Cyclic nucleotide-binding domains are best known as sensors of cAMP and cGMP. The target here is the cyclic nucleotide-binding domain-containing protein from Desulfocapsaceae, and its site poses a mixed chemical problem. Greasy helix surfaces, rich in leucine and carrying an exposed tryptophan, lie among arginines and a glutamate, beside a loop whose backbone offers polar partners. A binder must cover the grease without stranding charge. The binder is a 73-residue minibinder whose second and third helices supply most of the contacts.

Every structure and every outcome below is computed, not measured, so each statement about binding is a prediction.

Target: MSWSQENGNRPVPELQQNLEILKEVPFFEGFPPEVMKLLAYLSVRGDYEEGDILFETGDDPGIAFAVVTGELAVYREGNKGEERLRSYNQGEFLGTFSLIGPMPSLFTMKATTTTRLLIVNREQFSKVMDQHKELGPLLRKAILKQLRRWEQANIEELESCCLQKVGVTLL

Starting design: DAEEIIEKFLKLLEKFKLDDDEKELLISLIKIFKRAFKAAKKSDDDDDNAEKYAKLLFKRMETLFEIFEWVYQ

Modelled complex:
């Protein structure tokens, strides 16, 4: 998935860019336009340099985010040092369940290059959902659909790396 | 404690009128977490690190249970 910051001869406004990014996120499928606009308005951009740590093992990040440009990776710390497990690139949206409740991270996440994120924070998401309680059934469906995506990513027969797979796919 | 949370998920299957697809998903979730928890207990170089990951998985599991309970109440 790729997002454009330009539209013809003039830049697309940042709010419109945010809205276009969020509309492509499967978790938000079916959300009313007014809710999507509010989420886009409340979202913020984050800029990171190579080596910057977004969160560490054990942290509750309290955010979900899209990689607008750049690259992130997750690392596992063991007795013999740090191991890079997986990377995430432009177009990926991570941290969905962190919007809904405490989700302490299994792994440390770092920017591996100059990286720009679009960030949705749990407190703002919760406030929006509290203002739109009629969305309860939709949120239930979105949660179950997200779990199905996670289940499908973990269906592969794996005897030796289940913790790493669970950790890298349920961000 | 992890077994207690797994039992709470199993009770959700009995308590709410879930369709077959929803039941299958919850059963799959339980299986995935059971495997991950077992892997966490034997995954690393020492018991302290294994205990750390097990606690983090437990908290994540607890959050998912609370989310489902909230959705179905």
């Amino acid at each position: 998935m790729s997002w454009s910051q330009e539209n013809g001869n003039r830049p697309v406004p940042e709010l419109q860019q945010n809205l276009e990014i969020l509309k492509e996120v499967p978790f938000f499928e079916g959300f009313p336009p007014e809710v999507m606009k509010l989420l886009a308005y409340l979202s913020v951009r984050g800029d990171y340099e190579e080596g910057d740590i977004l969160f560490e093992t054990g942290d509750d990040p309290g955010i979900a985010f899209a990689v607008v440009t750049g690259e992130l990776a997750v690392y596992r710390e063991g007795n013999k040092g740090e191991e890079r497990l997986r990377s995430y690139n432009q177009g990926e949206f991570l941290g969905t369940f962190s919007l809904i409740g405490p989700m302490p991270s299994l792994f440390t996440m770092k920017a591996t290059t100059t990286t720009r994120l679009l960030i949705v924070n749990r407190e703002q998401f919760s406030k929006v959902m509290d203002q739109h309680k009629e969305l309860g059934p939709l949120l239930r469906k979105a949660i179950l659909k997200q779990l199905r995506r996670w289940e499908q990513a973990n269906i592969e027969e794996l005897e030796s790396c289940c913790l790493q797979k669970v950790g890298v796919t349920l961000l | 404690d992890a077994e207690e949370i797994i039992e709470k998920f199993l009770k959700l299957l009995e308590k709410f009128k879930l369709d077959d697809d929803e039941k299958e998903l919850l059963i799959s979730l339980i299986k995935i977490f059971k495997r991950a928890f077992k892997a966490a207990k034997k995954s690393d170089d020492d018991d302290d690190n294994a205990e750390k990951y097990a606690k983090l998985l437990f908290k994540r599991m607890e959050t998912l249970f609370e989310i489902f309970e909230w959705v179905y109440q």

At the start, the binder's second helix runs along the target's Leu144, Arg148, Trp150 and Glu151, while its third helix reaches Phe97, Ile100 and the loop from Gly101 to Phe107.

### Step 1: K59H, T63D, L64Y

These three changes sit together on the binder's third helix. The trio underperforms in silico by a wide margin, and the starting design remains the running best. Originally Lys59 lies against the target's Pro104, Leu64 covers Phe97, and Thr63 touches Gly101, Pro102 and Met103 while its side chain hydrogen-bonds to the backbone of Pro102. The new side chains have no reliable modelled position. Asp63's negative charge may suit this largely apolar patch poorly, but the changes cannot be separated.

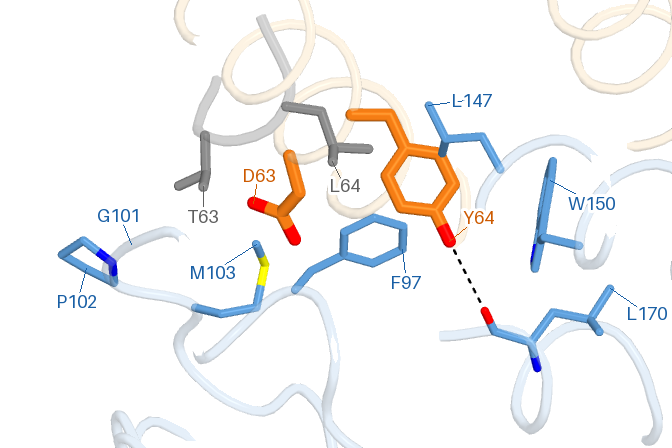
Close-up of L64Y and T63D near the target's Phe97, Pro102, Met103 and Trp150, with old side chains gray, new ones orange and target residues blue. Dashes in these pictures mark polar contacts in a single prediction; a bond that most other predictions lack is treated as absent in the text.

### Step 2: D44E, D45N

Both changes fall in the loop between the binder's second and third helices. In silico the pair performs on par with the running best, which stays unchanged. Asp44 begins in a salt bridge with the target's Arg76, and Glu44 loses it despite keeping the charge. Asn45 gains a hydrogen bond from its own backbone to Asn79, where Asp45 makes only slight contact. One gain may offset one loss.

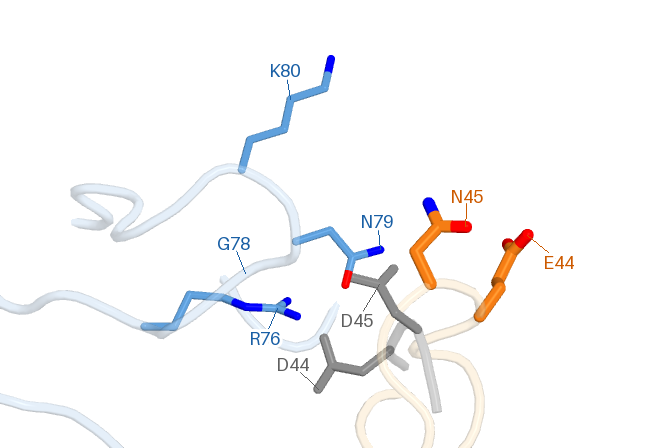
Close-up of D45N and D44E beside the target's Arg76, Gly78 and Asn79.

### Step 3: L25Q, L64I

One change is on each of the binder's two contact helices. Together they underperform in silico, so neither is carried forward. Leu25 initially covers the target's Leu144, Leu147, Arg148 and Glu151; Gln25 keeps only Arg148. Ile64 holds on to Phe97 and adds Met103. The likelier weakness is therefore at position 25, where a polar side chain gives up the leucines, although the pairing leaves this unproven.

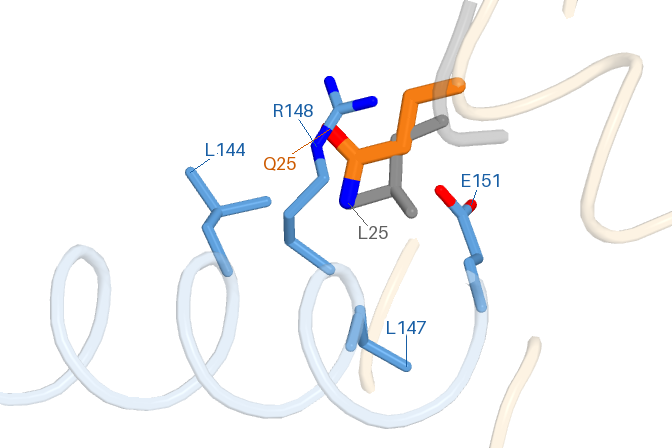
Close-up of L25Q near the target's Leu144, Leu147, Arg148 and Glu151.

### Step 4: I32L, N49G, Y53L

The changes are at Ile32 on the binder's second helix and at Asn49 and Tyr53 on its third. This set underperforms in silico, and the running best stands. Ile32 rests on the target's Trp150, Glu151 and Asn154; Leu32 keeps Trp150, gains Val166 and loses the other two. Asn49 has little contact to lose. Leu53 retains Leu106 and Leu163 but not Phe107, perhaps because it lacks tyrosine's aromatic ring.

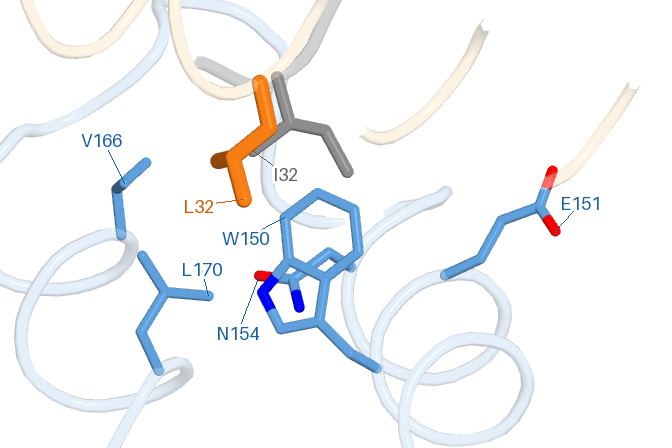
Close-up of I32L around the target's Trp150, Glu151, Asn154 and Val166.

### Step 5: L18N, F68M

Position 18 is in a binder loop, and position 68 is on the third helix. The double change performs on par in silico, leaving the running best in place. Residue 18 has no steady contact with the target in either form. Phe68 covers the target's Leu144 and Leu147, while Met68 keeps only Leu147. Both side chains at 68 are hydrophobic, which may be why the exchange is tolerated.

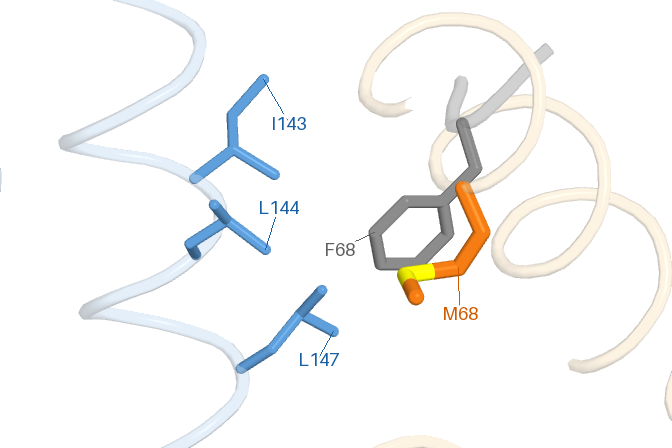
Close-up of F68M against the target's Ile143, Leu144 and Leu147.

### Step 6: E22L, L25I, Y53W

Glu22 and Leu25 belong to the binder's second helix, Tyr53 to its third. Combined, the changes underperform in silico and are not kept. Leu22 still covers the target's Leu144 but cannot form Glu22's salt bridge with Arg140. Ile25 touches only Arg148, and Trp53 only Leu106. The lost charge pairing is one plausible cause, but contacts shrink at all three positions.

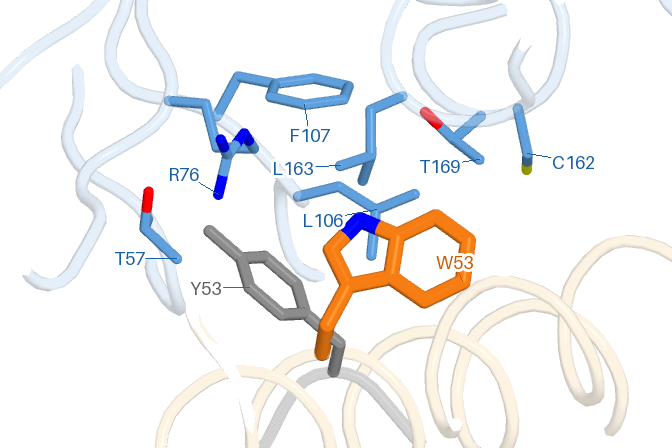
Close-up of Y53W near the target's Leu106, Phe107 and Leu163.

### Step 7: L25F, R35D

Both changes lie on the binder's second helix. The pair outperforms the running best in silico and replaces it. Phe25 keeps the target's Leu147, Arg148 and Glu151, giving up Leu144. Arg35 makes only slight contact, whereas Asp35 settles against Cys162. Phe25's large apolar ring may suit this mixed surface, but nothing here separates its effect from that of Asp35.

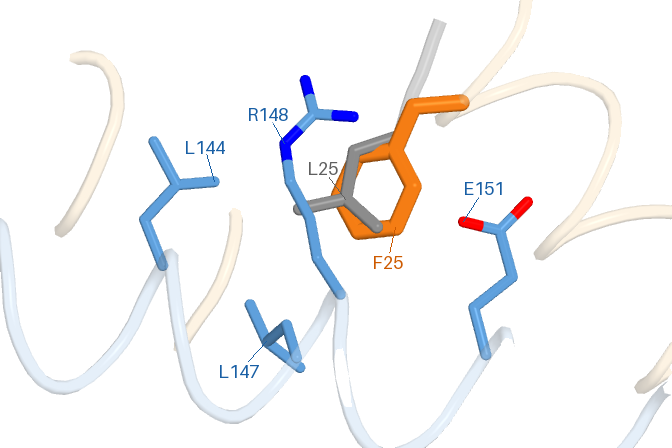
Close-up of L25F beside the target's Leu144, Leu147, Arg148 and Glu151.

### Step 8: L29E, L56F

Leu29 is on the binder's second helix and Leu56 on its third. These changes underperform in silico by a wide margin; the design from step 7 remains the running best. Leu29 covers the target's Trp150 and Glu151, and Leu56 covers Gly58 and Leu106. Neither replacement can be placed reliably in the model. Glu29 would bring negative charge close to Glu151, a plausible source of repulsion, though Phe56 could also contribute.

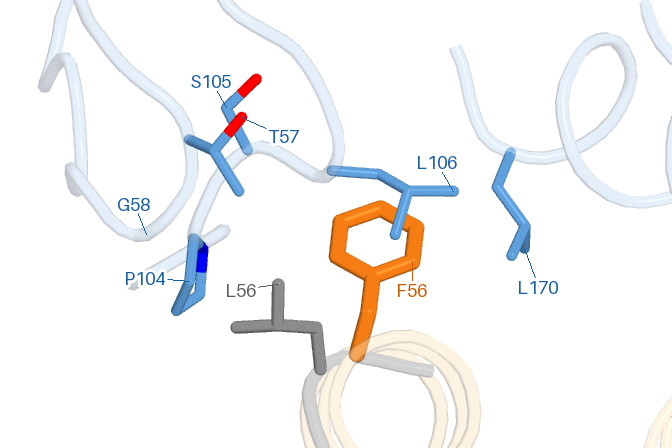
Close-up of L56F near the target's Thr57, Gly58 and Leu106.

### Step 9: A36G, W70Y

Position 36 is on the binder's second helix, 70 on the third. The pair far underperforms in silico, and the running best is retained. Ala36 rests on the target's Val166, a contact Gly36 loses along with its methyl group. Tyr70 touches the same Leu139, Arg140 and Ile143 as Trp70 did. Elsewhere, Ile32 loses Glu151 and Ala40 loses Leu163. The contacts do not fully explain so large a drop.

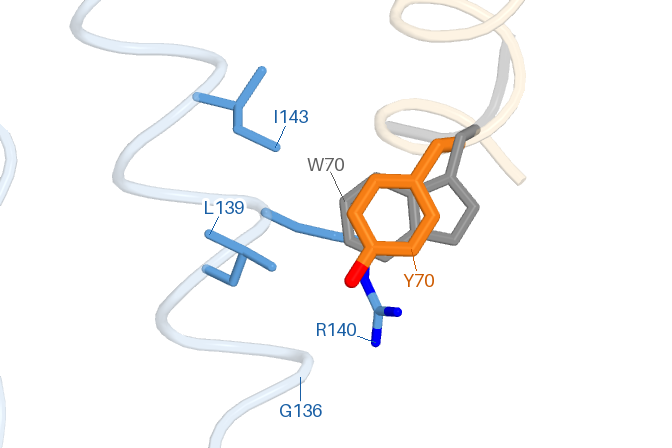
Close-up of W70Y against the target's Gly136, Leu139, Arg140 and Ile143.

### Step 10: L29I, A39D, W70F

The second helix of the binder takes two changes, at 29 and 39, and the third helix one, at 70. As a set they outperform in silico and become the running best. Ile29 keeps the target's Trp150 and Glu151, and Phe70 keeps Leu139, Arg140 and Ile143. The clearest difference is at 39: Ala39 touches Leu163, while Asp39 meets Cys161 and Cys162, its side chain hydrogen-bonding to the backbone of Cys162. That new polar bond may help, but the changes are not isolated.

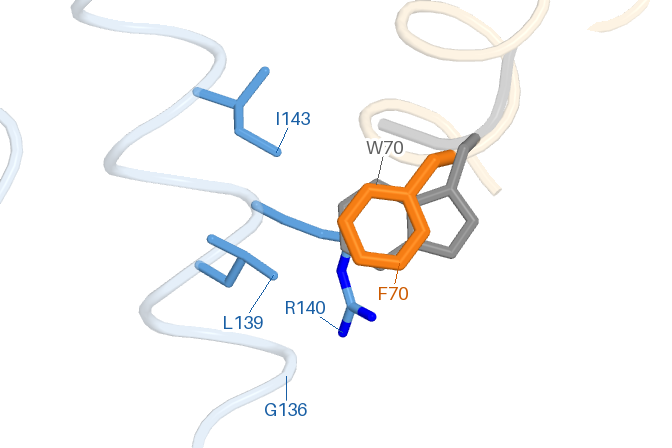
Close-up of W70F beside the target's Leu139, Arg140 and Ile143.

### Step 11: D35P, L57F

Asp35 is on the binder's second helix, Leu57 on its third. The two changes underperform by a wide margin in silico, so the step 10 design stays in front. Pro35 loses the target's Cys162, and Phe57 keeps Leu106 but not Leu163. The salt bridge between the binder's Asp21 and the target's Arg148 also disappears. Proline generally disrupts helices, which may account for losses away from the changed positions.

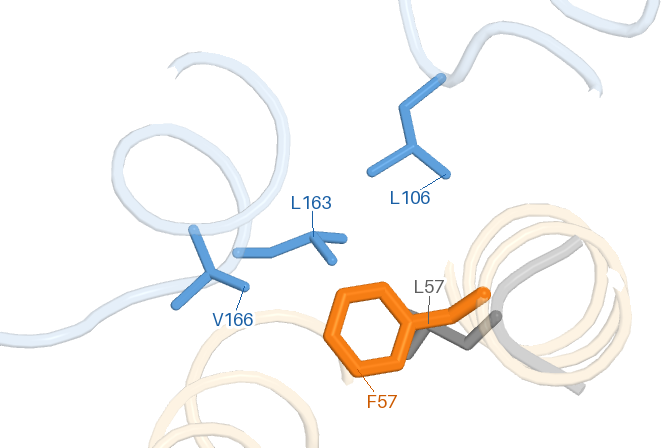
Close-up of L57F near the target's Leu106, Leu163 and Val166.

### Step 12: F25N, V71W

The changes occupy the binder's second and third helices respectively. Far underperforming in silico, they leave the running best as it was. Phe25 covers the target's Leu144, Leu147, Arg148 and Glu151; Asn25 keeps Arg148 and hydrogen-bonds through its side chain to the backbone of Leu144. Trp71 gains Leu139 and Arg140 but loses Leu144. A small polar residue probably cannot replace the apolar cover of Phe25, though Trp71 may share the blame.

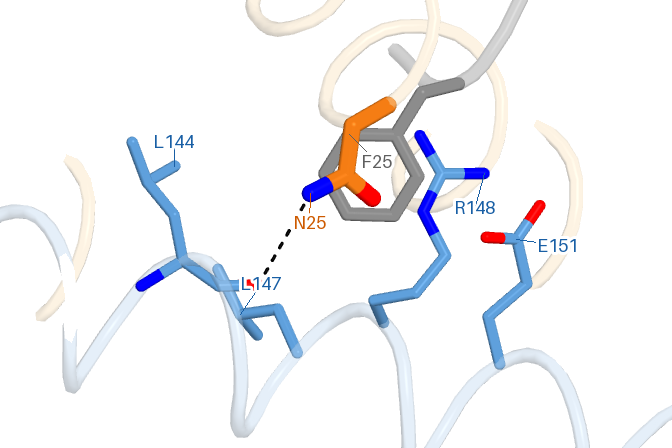
Close-up of F25N around the target's Leu144, Leu147, Arg148 and Glu151.

### Step 13: F33W, T63Q

Phe33 sits on the binder's second helix and Thr63 on its third. This pair underperforms in silico by a wide margin and is dropped. Phe33 covers the target's Trp150; Thr63 touches Gly101, Pro102 and Met103 and bonds to the backbone of Pro102. Neither new side chain has a dependable modelled position. Both are bulkier than the originals, so crowding is possible but not shown.

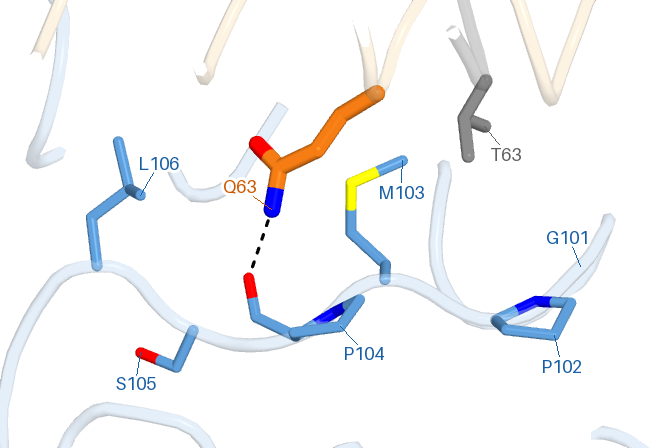
Close-up of T63Q near the target's Gly101, Pro102 and Met103.

### Step 14: D21F, R60W

Asp21 is on the binder's second helix and Arg60 on its third. The double change underperforms in silico, and the running best holds. Phe21 has no steady contact, so Asp21's salt bridge with the target's Arg148 is gone. Trp60 keeps Met103, Pro104, Leu106 and Leu170, and adds Val166 and Gly167. Since contacts at 60 widen, the lost charge pairing is the likelier weakness.

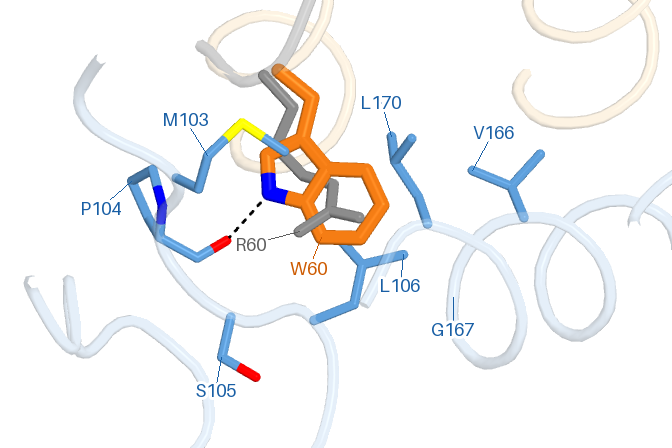
Close-up of R60W beside the target's Met103, Pro104, Leu106 and Leu170.

### Step 15: Y53M, R60N

Both changes are on the binder's third helix. In silico the result is on par with the running best, which is not replaced. Met53 keeps the target's Leu163 but loses Arg76, Leu106 and Phe107. Asn60 retains Met103, Leu170 and a side-chain hydrogen bond to the backbone of Pro104. That surviving bond may cushion the smaller contact area; the contacts alone would suggest a loss.

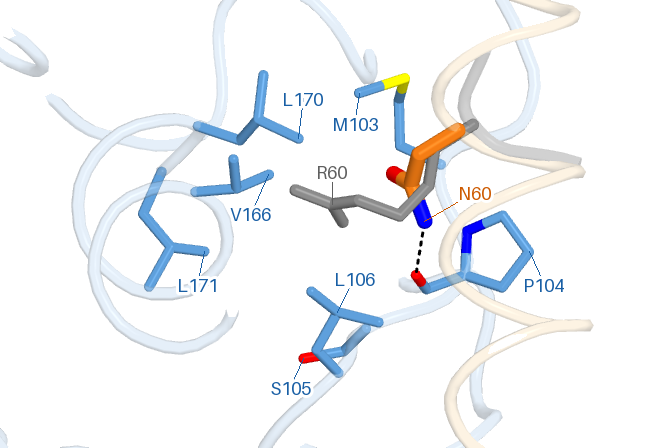
Close-up of R60N near the target's Met103, Pro104, Leu106 and Leu170.

### Step 16: L64F, I67M

These neighbors lie one helical turn apart on the binder's third helix. Together they outperform in silico and are carried forward. Leu64 touches only the target's Trp150 beforehand, while Phe64 reaches Phe97, Met103, Leu147 and Trp150. Ile67 covers Ile100; Met67 adds Phe97, Ile143 and Leu147. Arg60 loses Leu170 in exchange. Larger apolar side chains plausibly fill this greasy patch better, with credit shared between the two.

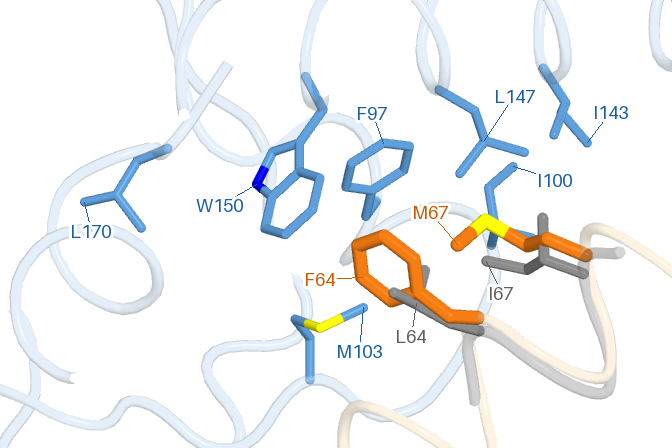
Close-up of L64F and I67M among the target's Phe97, Ile100, Met103, Leu147 and Trp150.

The design from step 16 is the overall best, and it far outperforms the starting design in silico. It carries L25F, L29I, R35D, A39D, L64F, I67M and W70F.

Final design: DAEEIIEKFLKLLEKFKLDDDEKEFLISIIKIFKDAFKDAKKSDDDDDNAEKYAKLLFKRMETFFEMFEFVYQ

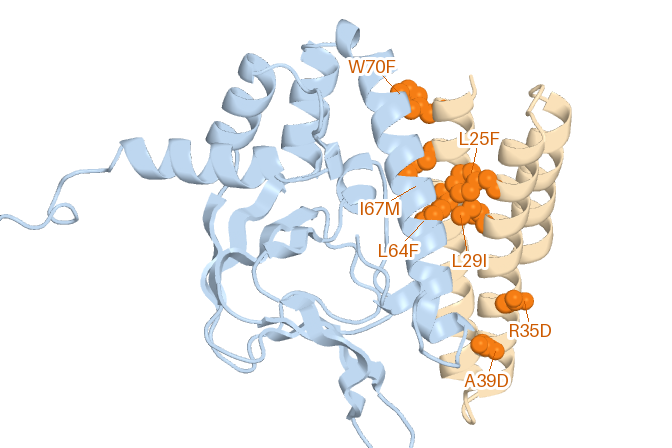
The whole final complex, with the target pale blue, the binder pale orange and the side chains that differ from the start shown as orange spheres.

### What this target wants from a binder

The predictions favor a broad apolar face with polar contacts at its edges. On the binder's second helix, position 25 favors a large hydrophobic side chain: phenylalanine appears in a gain, while glutamine, isoleucine and asparagine all appear in losses. Position 29 accepts leucine or isoleucine against the target's Trp150; glutamate there is a poor prospect. On the third helix, phenylalanine at 64 and methionine at 67 cover Phe97, Leu147 and their neighbors, and phenylalanine serves at 70.

Charge belongs where it has a partner. Asp21 and Glu22 can pair with the target's Arg148 and Arg140, and each appears in a loss when replaced by a hydrophobic residue. Aspartates at 35 and 39 suit the region around Cys161 and Cys162. Threonine at 63 is best left alone, since aspartate and glutamine both accompany large losses. Positions 53 and 60 are less clear: each has one replacement set on par and others that underperform.

What to avoid is polar substitution in the apolar core, proline within the second helix, and added bulk without evidence of room. Most changes were tried in combination, so these are leanings rather than rules, and only experiment can show whether any of these designs binds.